Recognition of NusG by a helical minibinder

The target was NusG, a transcriptional antiterminator from a Spirochaetota bacterium, or possibly a single domain of it.

Target sequence: MSIYVLQVITGKELEARKRLELLELCSGERIIFPRREMIQRKKGRRYKKVQPLFPGYLFLETSELTDELIHDASRCPNIIHFLPDNRRIQPVSEDDEKLLKPFLRDDGFTPLVHIKFNENDRVIILEGPLKGQEGLILKVDRRRRRLRVKLNLYETGHLIDFGYRDLGVTPK

Starting binder, 65 residues: DKEDEEILERFFEIMVAVLAIIDELGKRTGNKAEARKLRKKVARFLFDLTYELAKLIEARRARQQ

A model of the two together, with the target as the first chain:
């Protein structure tokens, strides 16, 4: 199984996925729109909000990228092309796949990250796709309850904020 | 624009309905393998038609510019 990326019109990712899913995918093929939960504060209230990990991108997990699939995808109105280009389609690199694949589980949904802080005020991730990847955390925003993480896709670094819930420390 | 999106969305609903009919006939007749083959052909055609509809919308927008 390899992971390929489709660039789509930003904001039309779920519509593009619905259209592609009509193309009765072969065994084990999946179209994933990865997204994560965050806490957003607006006018003094806190809301859970779901945002894309990579706006304008869909991920296709398949054992084979057939000419039929490429042709049919190119006919969808919200699809721009495969990355890097329809003439030179390349799967996500092995290194990037290793970091991204946990985020493609559970239909691509990442809930609030469950964490604790150790005695040196360092974040320990208790479960989920970032567990064991604390070294990818660039910043912790305790006021907004966000972890800033760098994820790479096709040699481009993406800075992504994840919402978190502190489960190991009594609130101060 | 809003009206163009509505046309493409209405066509998408028609596509879903057509493919669902093929699936239902396959179940009713016991010809699931043949229905699957037909579904694939029809889906291909409907996607090609979606592309042509989008081109008509693009051409109209170009004339309005």
């Amino acid at each position: 199984m390899s992971i390929y990326v489709l660039q789509v019109i930003t904001g039309k990712e779920l519509e593009a996925r619905k259209r592609l899913e009509l193309l009765e995918l072969c065994s084990g093929e999946r179209i994933i729109f990865p997204r994560r939960e965050m806490i957003q504060r607006k006018k003094g209230r806190r809301y859970k909000k779901v945002q894309p990990l990579f706006p304008g991108y869909l991920f296709l997990e398949t054992s084979e990228l057939t000419d039929e699939l490429i042709h049919d995808a190119s006919r969808c109105p919200n699809i721009i092309h495969f990355l890097p280009d329809n003439r030179r389609i390349q799967p996500v690199s092995e290194d990037d796949e290793k970091l991204l694949k946990p985020f493609l589980r559970d239909d691509g949904f990442t809930p609030l990250v469950h964490i604790k802080f150790n005695e040196n005020d360092r974040v320990i991730i208790l479960e989920g796709p970032l567990k064991g990847q604390e070294g990818l955390i660039l910043k912790v925003d305790r006021r907004r309850r966000r972890l800033r993480v760098k994820l790479n896709l096709y040699e481009t670094g993406h800075l992504i904020d994840f919402g978190y819930r502190d489960l190991g420390v009594t609130p101060k | 624009d809003k009206e163009d999106e509505e046309i493409l969305e209405r066509f998408f609903e028609i596509m879903v309905a057509v493919l669902a009919i093929i699936d239902e006939l396959g179940k009713r007749t016991g010809n699931k393998a043949e229905a699957r083959k037909l579904r694939k052909k029809v889906a291909r055609f409907l996607f090609d038609l979606t592309y042509e509809l989008a081109k008509l919308i693009e051409a109209r927008r170009a004339r309005q510019q």

The target's site combined a helical stretch bearing Lys18, Arg19, Leu22 and Leu23 with a second bearing Asp72 and Arg75, bordered by loop residues such as Glu24, Cys76 and Pro77. The binder approached it with two helices. Nothing was measured in the laboratory: every structure and every effect described here was computed. Each variant was compared with the template, the best design up to that point. Edited positions are always the binder's, and the partners they touch are the target's.

The first variant, I7T+E52R, changed Ile7 in the first helix and Glu52 in the second, neither of which had a steady partner. Given these edits, the model would expect diminished binding. It could not place the variant reliably, and the contacts offered no explanation.

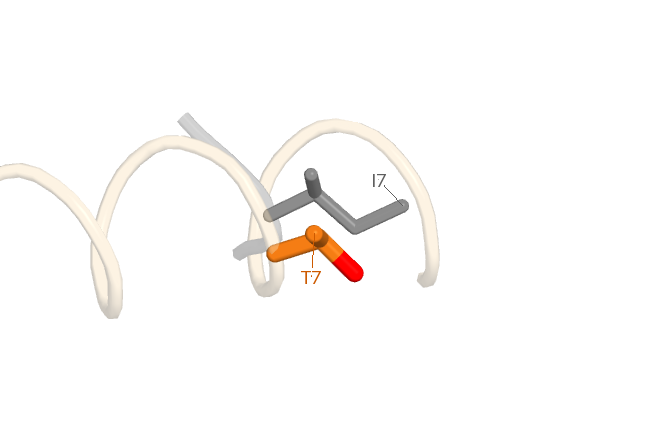
I7T, with no target residue near enough to draw; close-ups show old side chains in gray, new ones in orange and target residues in blue. In every panel, a dashed line is a polar contact in that particular model; a bond that most other predictions lack is treated as absent in the text.

In L8A+R39Y+Y51T, the original Leu8 had a backbone hydrogen bond with Arg19, Arg39 bonded to the Leu22 backbone and touched Glu24, and Tyr51 lay against Arg75. The predicted affinity was compromised. No dependable complex emerged, and no single edit could be blamed.

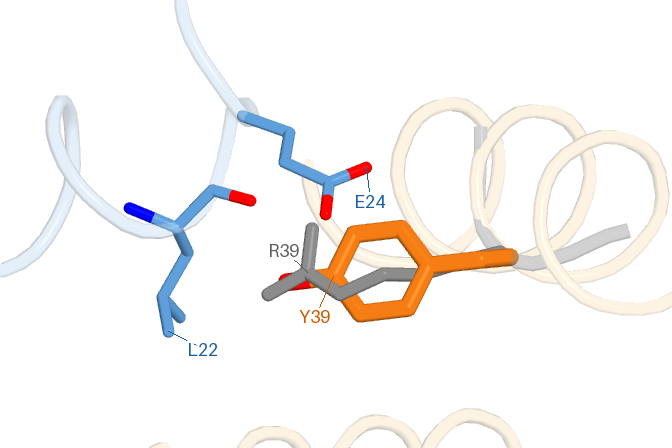
R39Y beside target Leu22 and Glu24, superposed on the template's pose.

V18A+A54L altered one residue in each helix, both without lasting target contacts. This variant was predicted to lose affinity. Its placement was uncertain, for reasons the contacts did not reveal.

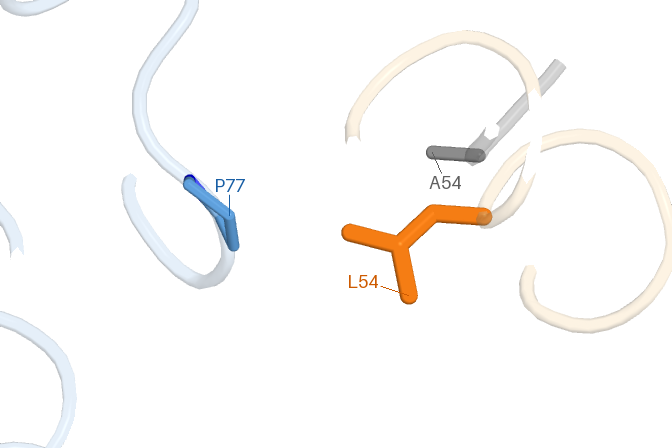
A54L near target Pro77.

L19T replaced a first-helix leucine that rested on Leu22. Given this edit, the model would expect weaker binding. The binding mode became unclear, plausibly because short, polar threonine covers an exposed leucine poorly.

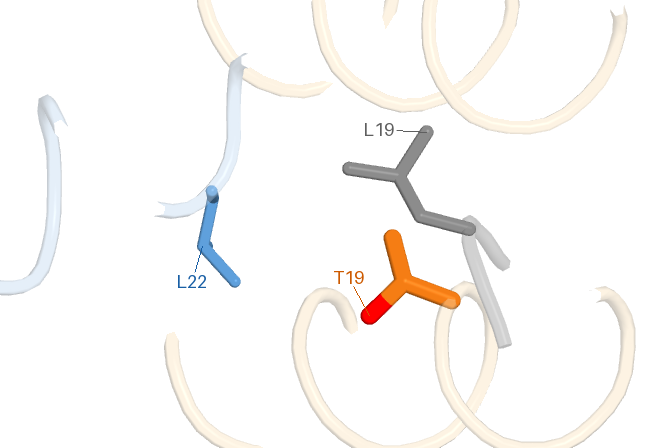
L19T beside target Leu22.

M15I+R44I+F47E changed Met15, which touched Leu22; Arg44, which touched His71 and formed a salt bridge with Asp72; and Phe47, which lay among Arg19, Leu22, Leu23 and Cys76. Computed affinity fell, and no trustworthy arrangement was found. Placing a carboxylate in the largely nonpolar surroundings of position 47 was one possible cost.

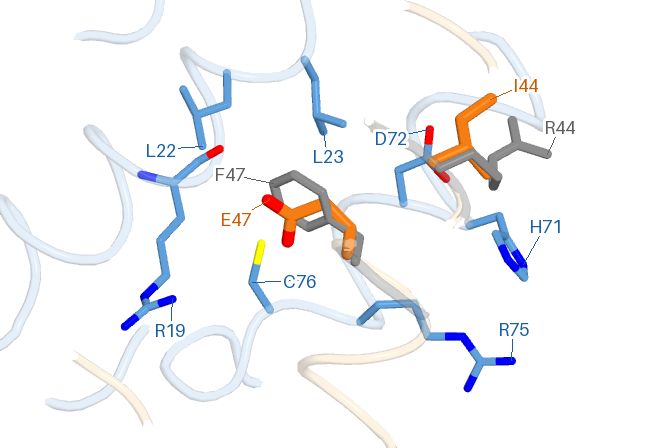
F47E and R44I on the template's pose, with target Arg19, Leu22, Leu23, His71 and Asp72.

E5D+L8F+F47W shortened Glu5, which paired with Lys12, and enlarged Leu8, by Arg19, and Phe47, by the target's leucines. The variant was predicted to bind less well. It could not be positioned with confidence; crowding or a shorter acidic reach may have contributed.

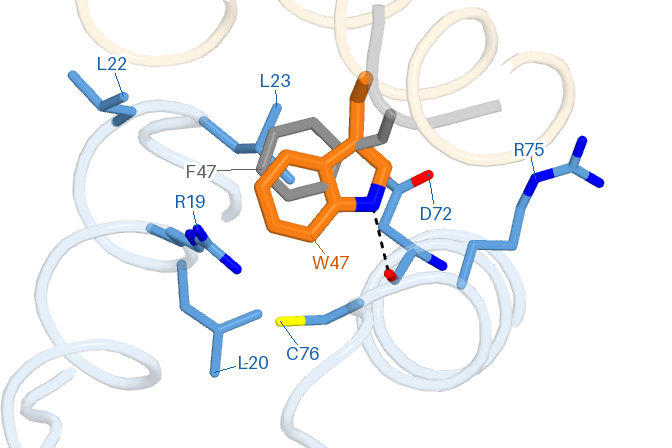
F47W among target Arg19, Leu22, Leu23 and Cys76.

R39Y+R44Y+D48E changed three second-helix residues: Arg39 by Leu22 and Glu24, Arg44 by His71 and Asp72, and Asp48, salt-bridged to Arg75. Given these edits, the model would expect improved binding, and the variant became the template. Tyr39 kept the bond to the Leu22 backbone, while Glu48 only grazed Arg75. Tyr44 lay against Leu23, His71 and Arg75 and hydrogen-bonded to Asp72. A ring with a polar tip seemed suited to that mixed surface, although its contribution was not isolated here.

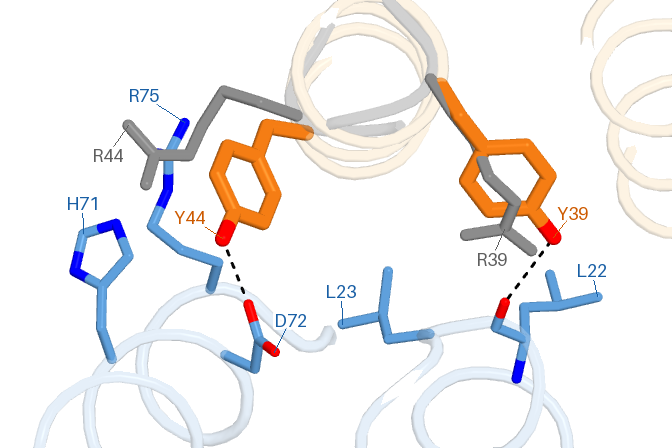
R44Y and R39Y with target Leu22, Leu23, His71, Asp72 and Arg75, the old binder superposed on the new pose.

V16A+Y39R trimmed Val16, which touched Leu22, and replaced Tyr39, bonded to that residue's backbone. Predicted affinity improved greatly, and both edits were carried forward. Ala16 scarcely reached Leu22, whereas the restored Arg39 kept the backbone bond and added a salt bridge to Glu24. Binder Met15 regained its contact with Leu22, and Tyr44 now bonded to the Asp72 backbone. The charge pairing, the extra room around Leu22, or both may have helped.

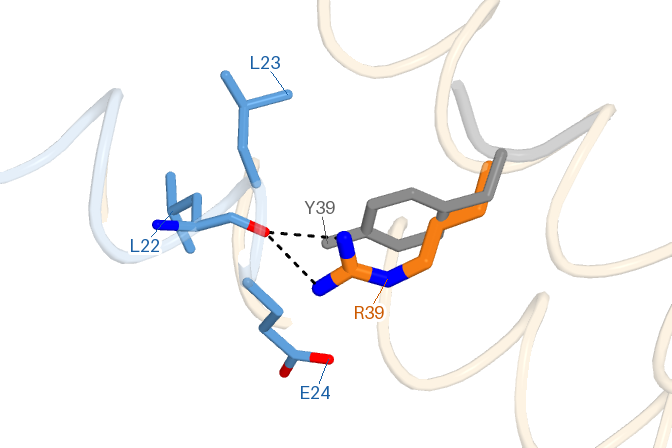
Y39R beside target Leu22, Leu23 and Glu24.

Y44R removed the ring that lay against Leu23, Asp72 and Arg75. The variant was predicted to lose much of its affinity. It had no well-defined placement, suggesting that the tyrosine helped seat the second helix.

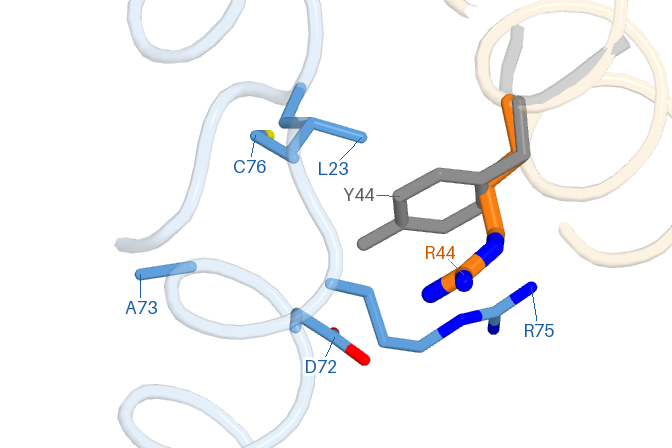
Y44R on the template's pose, with target Leu23, Asp72 and Arg75.

A16D+R39K+T50Y changed Ala16, at the edge of Leu22; Arg39, which held Glu24 and the Leu22 backbone; and Thr50, hydrogen-bonded to Arg19. Given these edits, the model would expect greatly diminished binding. Asp16 paired with Lys18, Lys39 retained arginine's partners, and Tyr50 met Pro77 in place of Arg19. The binder shifted, however, and its Phe12 left Glu15 and Lys18. The new contacts apparently did not repay that displacement.

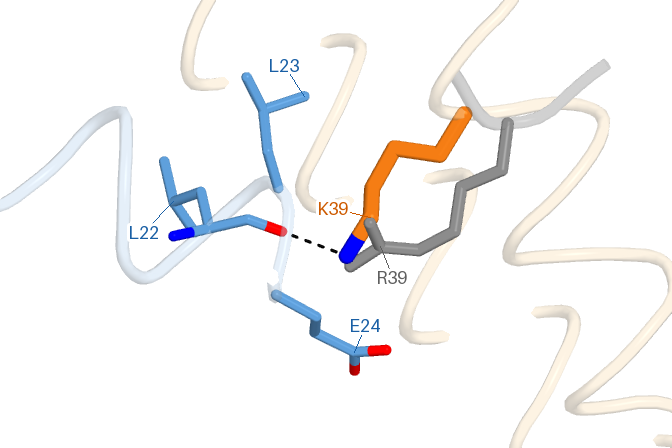
R39K beside target Leu22, Leu23 and Glu24.

T50S removed a methyl group from the second-helix threonine bonded to Arg19. Predicted affinity improved, and this variant became the template. Ser50 kept the hydrogen bond, while a salt bridge from binder Glu9 to Lys18 lapsed. The contacts did not explain the gain, though a smaller hydroxyl side chain may have fitted more easily.

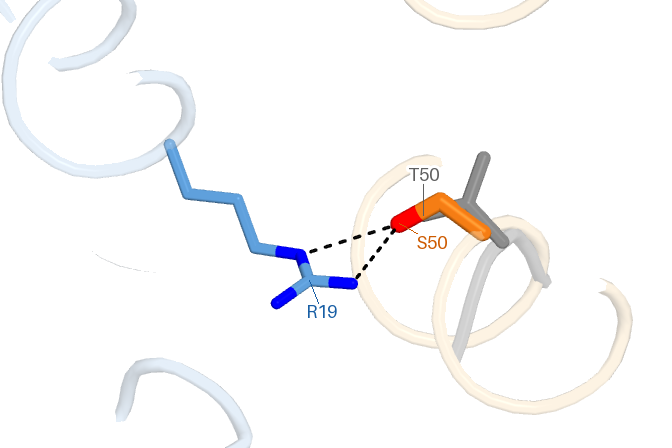
T50S beside target Arg19.

E9D+Y44R shortened Glu9, now without a steady partner, and replaced Tyr44, which touched Leu23 and Arg75 and bonded to the Asp72 backbone. The variant was predicted to lose affinity heavily. Asp9 paired with Arg19, and Arg44 with Glu68 and Asp72, but the binder shifted and its Phe12 again left Glu15 and Lys18. Added salt bridges seemed a poor exchange for the ring's packing.

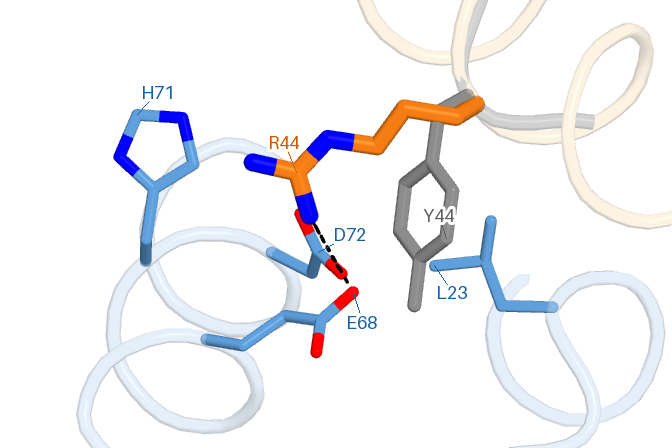
Y44R with target Leu23, Glu68, His71 and Asp72, the old binder superposed on the new pose.

F47I replaced the ring that spanned Arg19, Leu22, Leu23, Cys76 and Pro77. Given this edit, the model would expect far weaker binding. Ile47 reached only Arg19, Leu23 and Pro77, and binder Tyr51 lost Asn78. Isoleucine, though hydrophobic, probably filled the space less completely than a broad, flat ring.

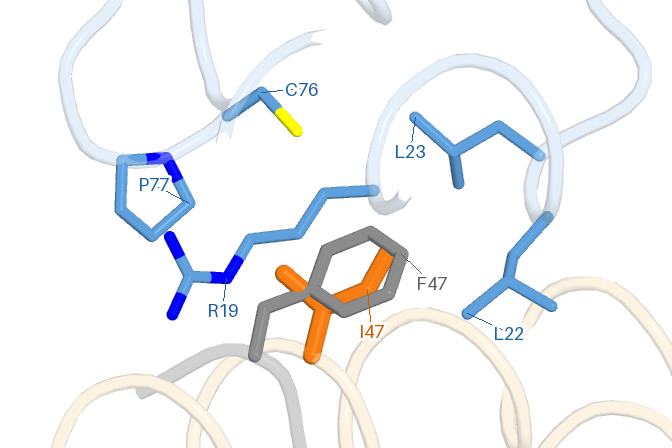
F47I among target Arg19, Leu22, Leu23, Cys76 and Pro77.

Y44R was then made alone in the Ser50 template, where Tyr44 contacted Leu23, Arg75 and the Asp72 backbone. Computed affinity was severely compromised. Arg44 again paired with Glu68 and Asp72 in a displaced complex, showing that this edit sufficed for the shift. Its charge apparently drew it toward the acids and away from the surface that tyrosine had covered.

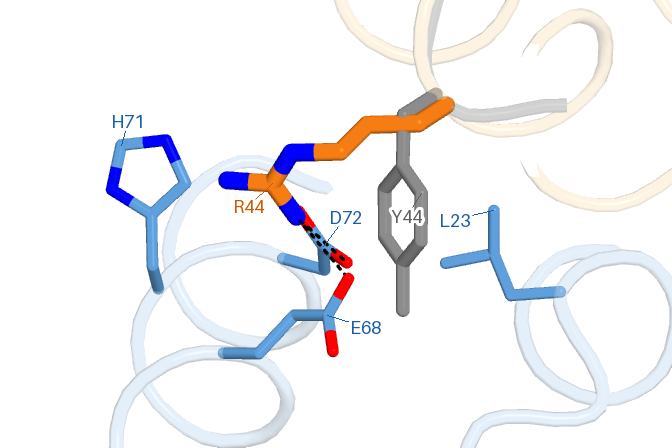
Y44R with target Leu23, Glu68, His71 and Asp72, the old binder laid onto the new pose.

M15A cut back the first-helix methionine resting on Leu22. The variant was predicted to suffer a large loss of affinity. No reliable complex was obtained, probably because alanine left too little nonpolar bulk around that leucine.

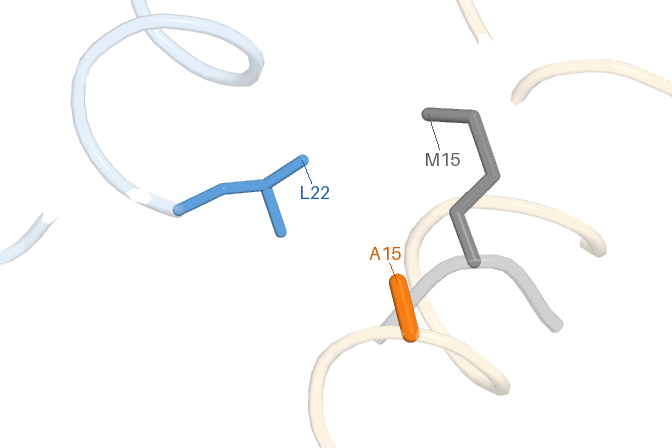
M15A beside target Leu22.

E9D alone shortened Glu9, which had no persistent contact. Given this edit, the model would expect essentially unaltered binding, and the template was kept. Asp9 formed a salt bridge with Lys18, but such pairs often yield little when water competes for both charges.

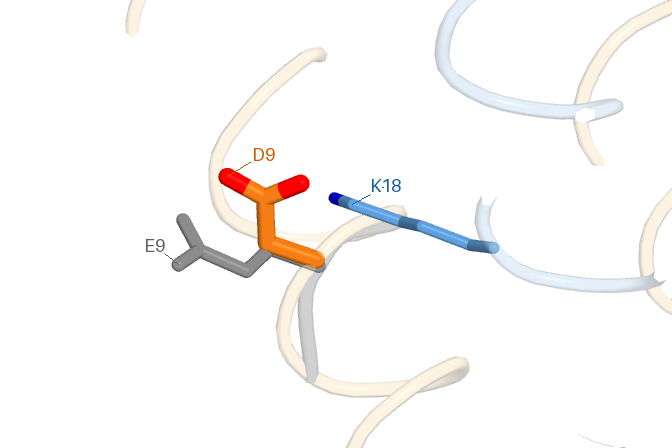
E9D beside target Lys18.

E9D+Y44R+F47I combined a change at the unpartnered Glu9 with removal of the rings at 44, by Leu23 and Arg75, and 47, by Leu22 and Cys76. Predicted affinity dropped sharply. Asp9 paired with Lys18 and Arg44 with Asp72, while binder Arg39 lost its salt bridge to Glu24. Here Ile47 touched all of phenylalanine's partners, a reminder that reaching the same residues need not mean fitting them equally well.

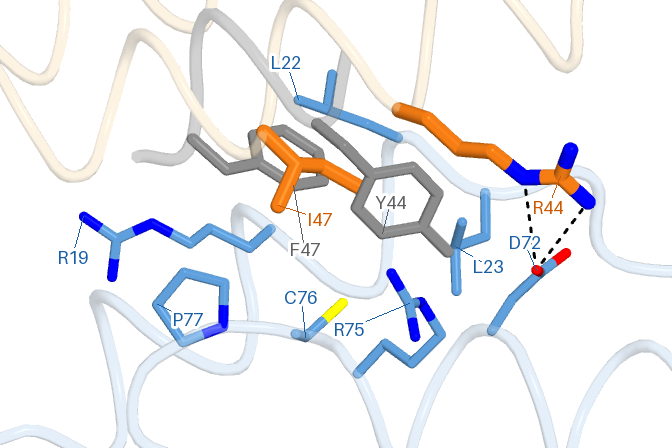
F47I and Y44R with target Arg19, Leu22, Leu23, Asp72, Arg75, Cys76 and Pro77.

M15A+L19M changed Met15 and Leu19, both of which rested on Leu22. The variant was predicted to lose affinity, though less than with M15A alone. Both new residues touched Leu22, but binder Arg39 lost its salt bridge to Glu24. The longer, flexible Met19 may have partly made up for the missing bulk.

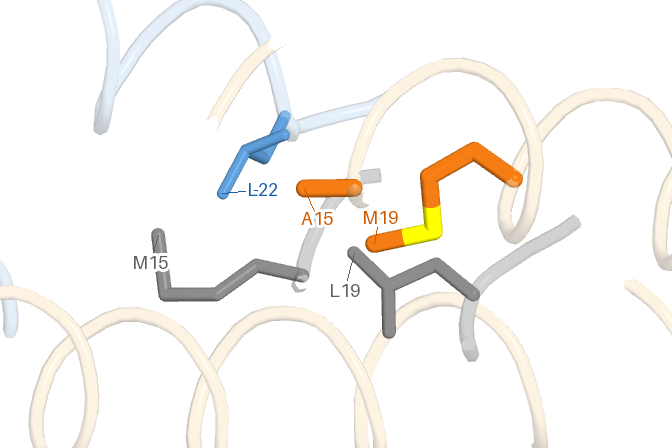
M15A and L19M beside target Leu22.

The best design overall was the T50S template, which differed from the start by V16A+R44Y+D48E+T50S. Its modelled interface was confident, and its predicted binding was far better than that of the starting binder.

Final sequence: DKEDEEILERFFEIMAAVLAIIDELGKRTGNKAEARKLRKKVAYFLFELSYELAKLIEARRARQQ

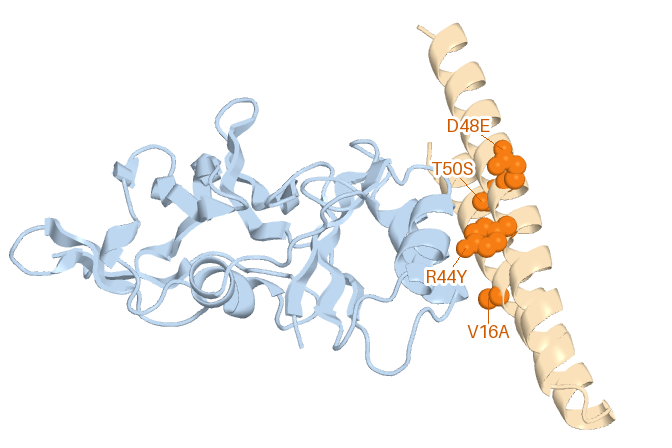
The final complex, with the target in pale blue, the binder in pale orange and side chains that differ from the start as orange spheres.

The predictions favored a binder that covered the target's nonpolar patch with sizeable side chains. Met15 and Leu19 of the binder lay against target Leu22, Phe47 spanned the surface from Arg19 to Pro77, and Tyr44 covered Leu23 and Arg75 while bonding to the Asp72 backbone. Binder Phe12, never itself edited, lay along target Glu15, Lys18 and Arg19. Around this core, the predictions favored a small hydroxyl residue at 50, facing target Arg19, and arginine at 39, reaching target Glu24 and the Leu22 backbone, together with alanine at 16. The effects of those last two positions were never separated, nor was that of Glu48 isolated. The edits to avoid were those that shrank position 15, made 19 short and polar, or traded the rings for isoleucine at 47 or arginine at 44. Extra salt bridges gave no predicted benefit at position 9 and did not make up for lost packing at 44.